The starting design was a 121-residue nanobody, modelled against a largely helical face of a DUF2267 domain-containing protein from Streptomyces.

Target: MTYGTFLSEVRDRGNYPDRGEAVRVSEAVMTLLGARLQPASARHLASQLPERMAGTVTHDGRGATTWSEGEFVERVRQATGAENTGVARRHAEAVCQTICDQVSGGERNKLLSQLPSGYAPLFGHPELH

Starting nanobody: EVQLVESGGGVVQPGGSLRLSCAASGFPFYVSNMSWVRQAPGKGPEWVSSINFFFGDTLYADSVKGRFTISRDNSKNTLYLQMNSLRPEDTALYYCARDKFSFEEDPLYYSSQGTLVTVSS

Predicted structure:
Amino acid sequence: MTYGTFLSEVRDRGNYPDRGEAVRVSEAVMTLLGARLQPASARHLASQLPERMAGTVTHDGRGATTWSEGEFVERVRQATGAENTGVARRHAEAVCQTICDQVSGGERNKLLSQLPSGYAPLFGHPELH
Amino acid sequence: EVQLVESGGGVVQPGGSLRLSCAASGFPFYVSNMSWVRQAPGKGPEWVSSINFFFGDTLYADSVKGRFTISRDNSKNTLYLQMNSLRPEDTALYYCARDKFSFEEDPLYYSSQGTLVTVSS
Repeated sequence: MTYGTFLSEVRDRGNYPDRGEAVRVSEAVMTLLGARLQPASARHLASQLPERMAGTVTHDGRGATTWSEGEFVERVRQATGAENTGVARRHAEAVCQTICDQVSGGERNKLLSQLPSGYAPLFGHPELH
Repeated sequence: EVQLVESGGGVVQPGGSLRLSCAASGFPFYVSNMSWVRQAPGKGPEWVSSINFFFGDTLYADSVKGRFTISRDNSKNTLYLQMNSLRPEDTALYYCARDKFSFEEDPLYYSSQGTLVTVSS
């Protein structure tokens, strides 16, 4: 999908009143998701996203962070200014589920396999055992 | 609107110390990689130091390693540069910059002001 269509999907999933909030939420969640992935994995994900969003996901860090789902959501709360973790979780869901709509089934499977099973619900999938 | 406002510059003797601050607003500072860049009179911009948001890894130009320390306070949306053992060649206008781009902005954003550091006897 295009950059504009991606943002429209995020806006719809998050029920955001304007495009600016969808942009800000997407930047925050995608930056944190990229940091949770190994640099090479983040580059692979970025290659399937709209070109304007690719740089937000990639990083040159020494490796992936080790955030649990709860730690990830707390960082989303801090990055977005969400009033509580429930709101932050909905931000993360809106973006992660839109990513799942954008990327190939193979990329989605790679993404979920790299993350602790607790992340799966953020992407609209049941938690795996 | 993105804003970066530097402060803490001044005139010091060689060997002196200064601490620069950069107040940031209008973007999600918590998830931004930040840098200090300086521009000496008659020269182009020179990268000084960077700090990433998720590991707190720092990088320094060889000319400042061991003398300068970059740090950040996410609760105050503030970037710092502690400058020790200052030399005349450190004289420059210092800018903070966001070096991870927004979807709709250039990859690197500087303030329009900066803070002046003058090192002279």

Numbering is sequential along each chain and follows no antibody scheme. The binder's Tyr30 and Val31 lay against the target helices around Thr31 and Ala79. Binder residues Phe53, Phe54, Phe55 and Asp57 spanned the surface from target Thr31 to the loop bearing Arg62, while the binder's Ser102, Phe103 and Glu104 sat around target Glu27 and Tyr3.

All structures and outcomes here were computed, and none was confirmed by experiment. Each trial ranked a variant against the reference, the best design up to that point.

## Trial 1: Phe53 to Trp

The binder's Phe53 rested on target Thr31. With the change to Trp, predicted affinity was gained, and this variant became the reference. The indole kept Thr31 and reached target Leu32 and Ala35, probably covering more nonpolar helix surface. Elsewhere, binder Pro28 met target Ala28, and binder Arg98 formed a salt bridge with target Glu27.

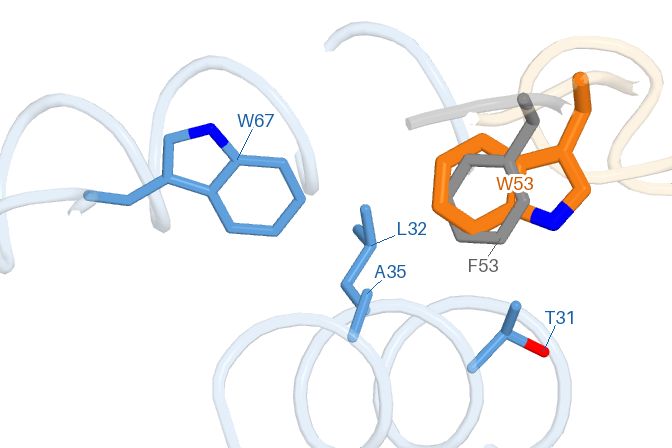
Phe53 to Trp, with the old side chain gray, the new one orange, and target Thr31, Leu32, Ala35 and Trp67 blue. In every panel, a dashed line is a polar contact in that particular model; the text follows the consensus of the predictions, so the two can differ.

## Trial 2: Pro28 to Met, Phe103 to Glu

Pro28 touched target Ala28 and Ala79, while Phe103 sat among target Tyr3, Ser26, Glu27, Met53 and Thr56. Relative to the reference, Met and Glu made the predicted interaction far weaker. No reliable pose emerged. A carboxylate in a partly nonpolar site beside Glu27 was a plausible cause, though the changes were not separated.

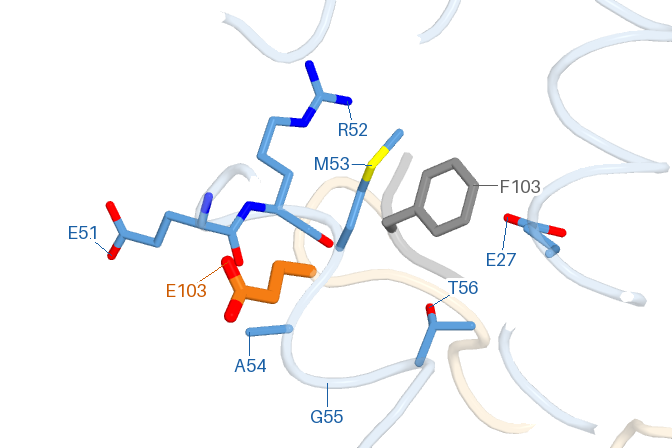
Phe103 to Glu, overlaid on the earlier pose, near target Glu27, Met53 and Thr56.

## Trial 3: Phe103 to Gln, Glu104 to Tyr

Beside the packed Phe103 ring, binder Glu104 hydrogen-bonded to target Tyr3 and paired with target Arg19. Carrying Gln and Tyr, the binder was impaired in predicted binding. Neither new residue held a consistent contact, so the cost could have come from lost ring packing, lost polar bonds or both.

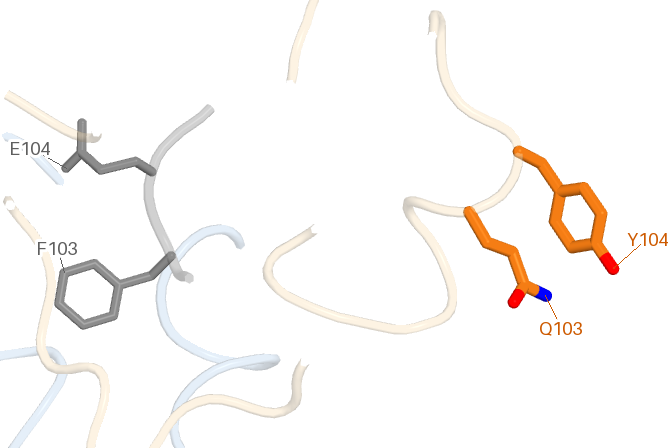
Phe103 to Gln and Glu104 to Tyr, with the old binder overlaid on the new pose.

## Trial 4: Gly26 to Ser, Glu105 to Asp

The binder's Gly26 only grazed target Arg24, and its Glu105 had no regular partner. Ser and Asp gave a binder predicted to be about equivalent to the reference, which was retained. Ser26 still just brushed Arg24 and Asp105 stayed free, as might be expected of mild changes at the rim.

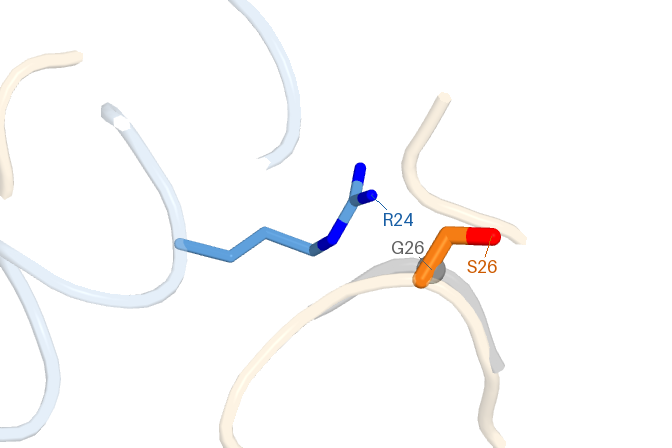
Gly26 to Ser beside target Arg24.

## Trial 5: Asp57 to Arg, Ser102 to Asn

Asp57 formed a salt bridge with target Arg62, and Ser102 hydrogen-bonded to target Glu27. As a result of the two changes, a great deal of predicted affinity was lost. The binder could not be placed with confidence. Arg57 may have repelled Arg62, or Asn may have fitted badly where the smaller serine had been.

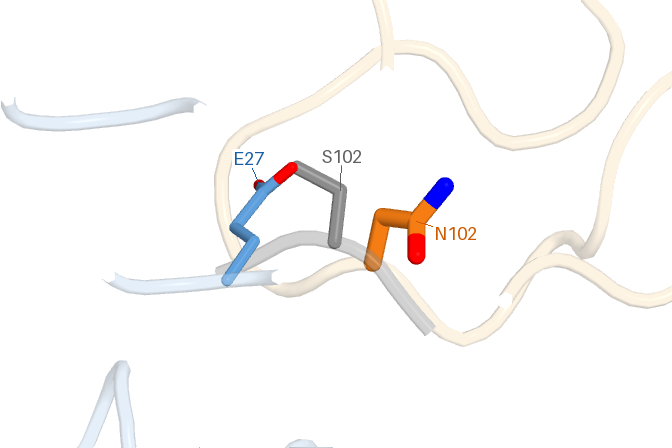
Ser102 to Asn, overlaid on the earlier pose, beside target Glu27.

## Trial 6: Val31 to Ser, Asp57 to Tyr

Val31 nestled against target Thr31, Leu32 and Ala79, while Asp57 paired with target Arg62. Ser and Tyr made the modelled interaction much weaker than the reference's. The pose was again uncertain. Removing valine from a nonpolar patch may have hurt, as may the bulk of tyrosine, but neither was tested alone.

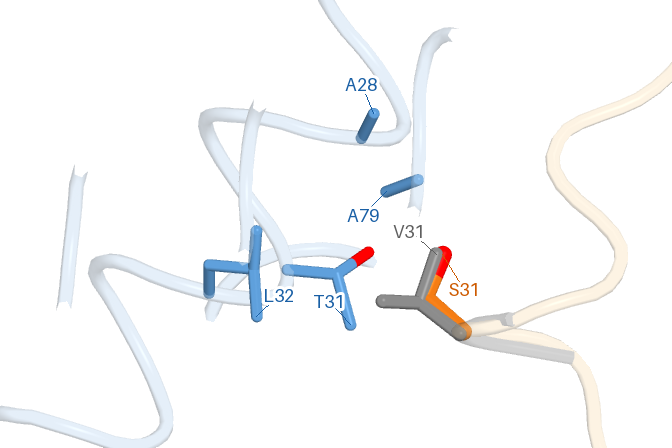
Val31 to Ser, overlaid on the earlier pose, with target Ala28, Thr31, Leu32 and Ala79.

## Trial 7: Phe54 to Tyr

Phe54 lay against target Ala35, Thr65 and Trp67. Carrying Tyr, the binder was essentially unchanged in predicted binding, and the change was not kept. Tyr54 hydrogen-bonded to the backbone of target Gly63 but no longer touched Trp67, perhaps an even trade.

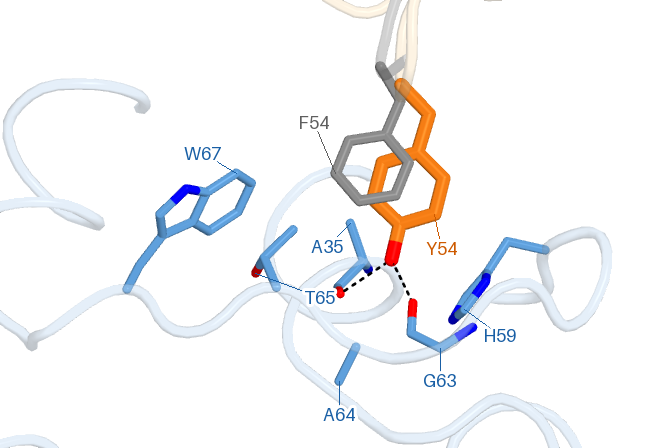
Phe54 to Tyr among target Ala35, Gly63, Thr65 and Trp67.

## Trial 8: Phe55 to Ser

Phe55 leaned on Gly61 and Arg62 in the target's loop. The change to Ser made a roughly equivalent binder in the prediction, so the reference stood. Serine made no lasting contact, suggesting that the ring had contributed little.

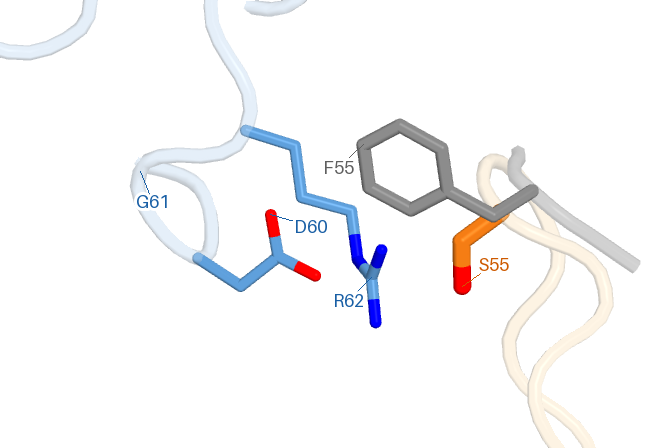
Phe55 to Ser beside target Asp60, Gly61 and Arg62.

## Trial 9: Arg98 to Tyr

The binder's Arg98 was paired with target Glu27. With this single change to Tyr, predicted affinity fell steeply. No dependable pose remained. Tyrosine cannot supply a positive charge, so the salt bridge probably mattered, although the arginine may also have supported the binder's own loop.

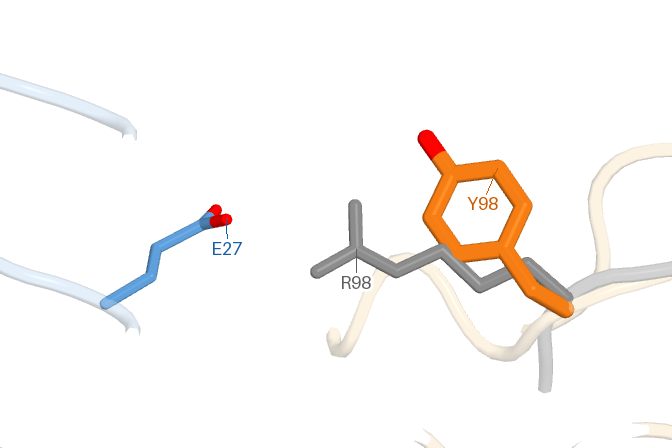
Arg98 to Tyr, overlaid on the earlier pose, beside target Glu27.

## Trial 10: Phe55 to Asp

Phe55, still against target Gly61 and Arg62, was now replaced by Asp. This made the predicted interaction stronger, and the variant became the reference. Asp55 formed a salt bridge with Arg62, which binder Phe54 now touched too. Since serine had made no difference, the gain likely came from the added charge.

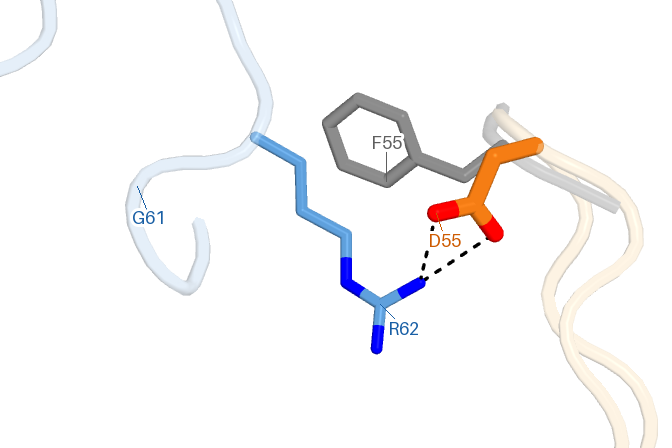
Phe55 to Asp beside target Gly61 and Arg62.

## Trial 11: Phe54 to Gln, Phe101 to Ser

Phe54 touched target Ala35, Arg62 and Thr65, whereas Phe101 had no stable target contact. Carrying Gln and Ser, the binder was improved in predicted binding, and both changes went forward. Gln54 lay against Arg62 and hydrogen-bonded to the backbone of target Gly63, while Ser101 bonded to target Glu27. Binder Ser102 moved from Glu27 to target Gly55 and the Thr56 backbone, and binder Asn52 bonded to Arg62. This rearranged polar network may explain the gain, but neither change can be credited alone.

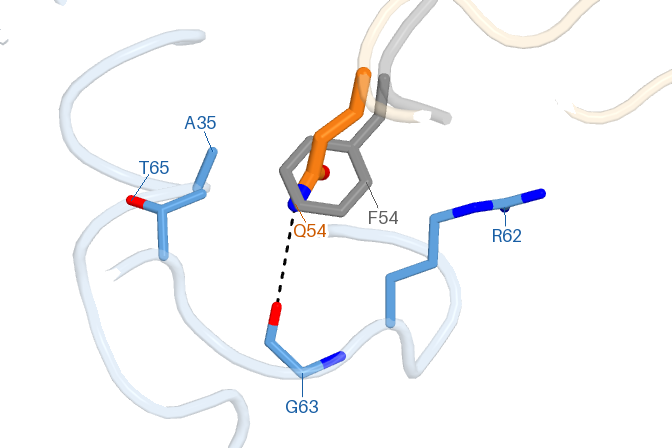
Phe54 to Gln among target Ala35, Arg62, Gly63 and Thr65.

## Trial 12: Pro28 to Phe, Tyr109 to Gln

Pro28 rested on target Ala28, and Tyr109 made no persistent target contact. Relative to the reference, Phe and Gln made a far poorer predicted binder. Phe28 spread over target Arg24, Val25, Ala28, Ala79 and Thr80, but binder Ser101 and Ser102 lost their bonds to target Glu27 and Thr56. Either change might have displaced the loop carrying those serines.

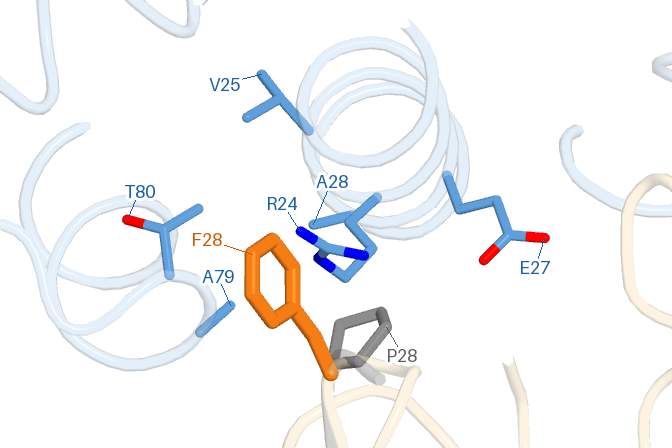
Pro28 to Phe among target Arg24, Val25, Ala28, Ala79 and Thr80.

## Trial 13: Phe103 to Tyr

Phe103 occupied a pocket lined by target Tyr3, Ser26, Glu27, Met30, Met53 and Thr56. As a result of the change to Tyr, predicted affinity was lost. The new ring touched only target Gly55, and binder Ser101 and Ser102 again lost hydrogen bonds. The pocket apparently could not accommodate the extra hydroxyl.

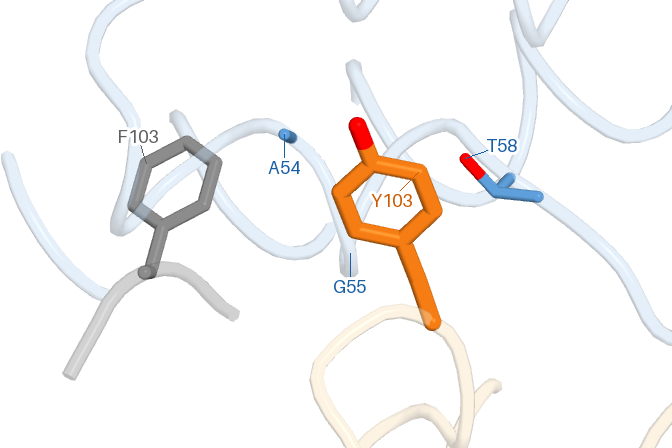
Phe103 to Tyr, with the old binder overlaid on the new pose, near target Ala54, Gly55 and Thr58.

## Trial 14: Phe103 to Arg

The same ring, seated against target Tyr3, Met30 and Met53, was replaced by Arg. This made the computed interaction weaker than the reference's. Arg103 found no steady partner, and the neighbouring serines lost the same bonds. Even with target Glu27 nearby, a positive charge seemed no substitute for a nonpolar ring.

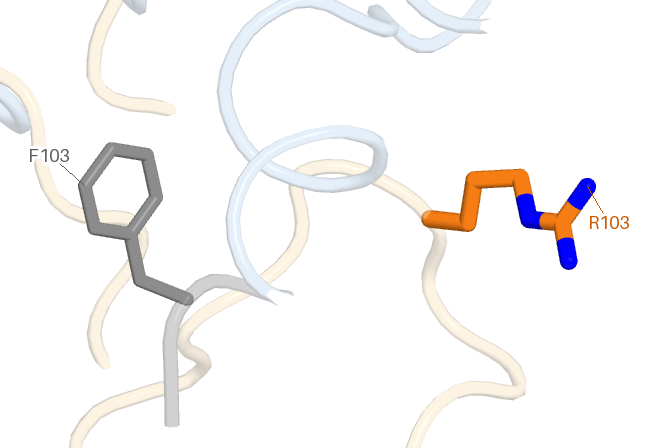
Phe103 to Arg, with the old binder overlaid on the new pose.

## Trial 15: Asp57 to Thr

Asp57 still formed its salt bridge with target Arg62. Carrying Thr, the binder was about unchanged in predicted binding, and Asp was retained. Thr57 only skimmed Arg62, and binder Ser102 and Glu105 lost some contacts. The bridge appeared dispensable here, perhaps because binder Asp55 also engaged that arginine.

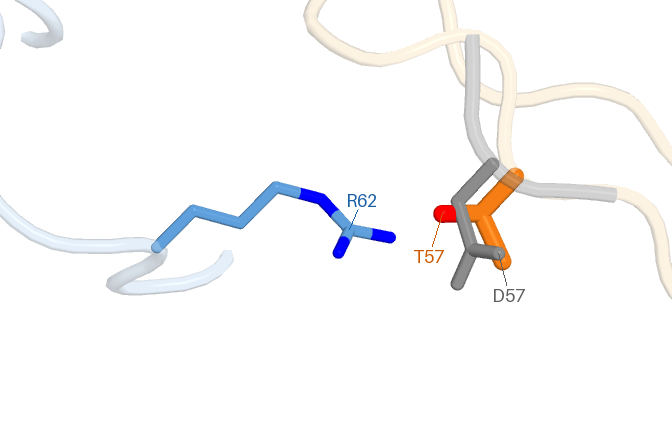
Asp57 to Thr beside target Arg62.

## The final design and what the target wants

The best design came from trial 11 and combined Phe53 to Trp, Phe54 to Gln, Phe55 to Asp and Phe101 to Ser. Its predicted binding ranked far above the starting design's, with moderate confidence in the modelled interface.

Final nanobody: EVQLVESGGGVVQPGGSLRLSCAASGFPFYVSNMSWVRQAPGKGPEWVSSINWQDGDTLYADSVKGRFTISRDNSKNTLYLQMNSLRPEDTALYYCARDKSSFEEDPLYYSSQGTLVTVSS

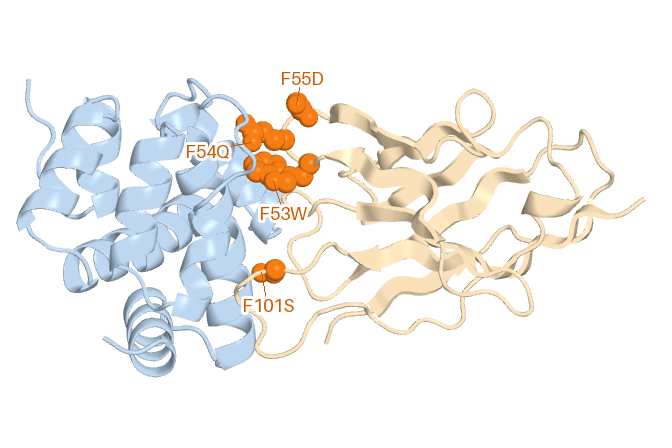
The final complex, with the target pale blue, the binder pale orange and the side chains that differ from the start as orange spheres.

On the target's helices, the predictions favored well-fitted nonpolar side chains: Phe at binder position 103 in the pocket by target Tyr3, Met30 and Met53, and Trp at 53 across target Thr31, Leu32 and Ala35. Binder Val31 probably belonged with them, though it was never changed alone.

Around the target's charges, they favored complementary partners. Target Glu27 was met by binder Arg98 and Ser101, and target Arg62 by binder Asp55 and Gln54, with the serine and glutamine supported only as a pair. Mild changes at binder positions 26 and 105 were tolerated, as was Thr57 with Asp55 present.

The predictions argued against polar or charged replacements for Phe103, even Tyr, and against giving up Arg98. Less certainly, they disfavored bulk at binder position 28, where both larger residues fared badly alongside a second change.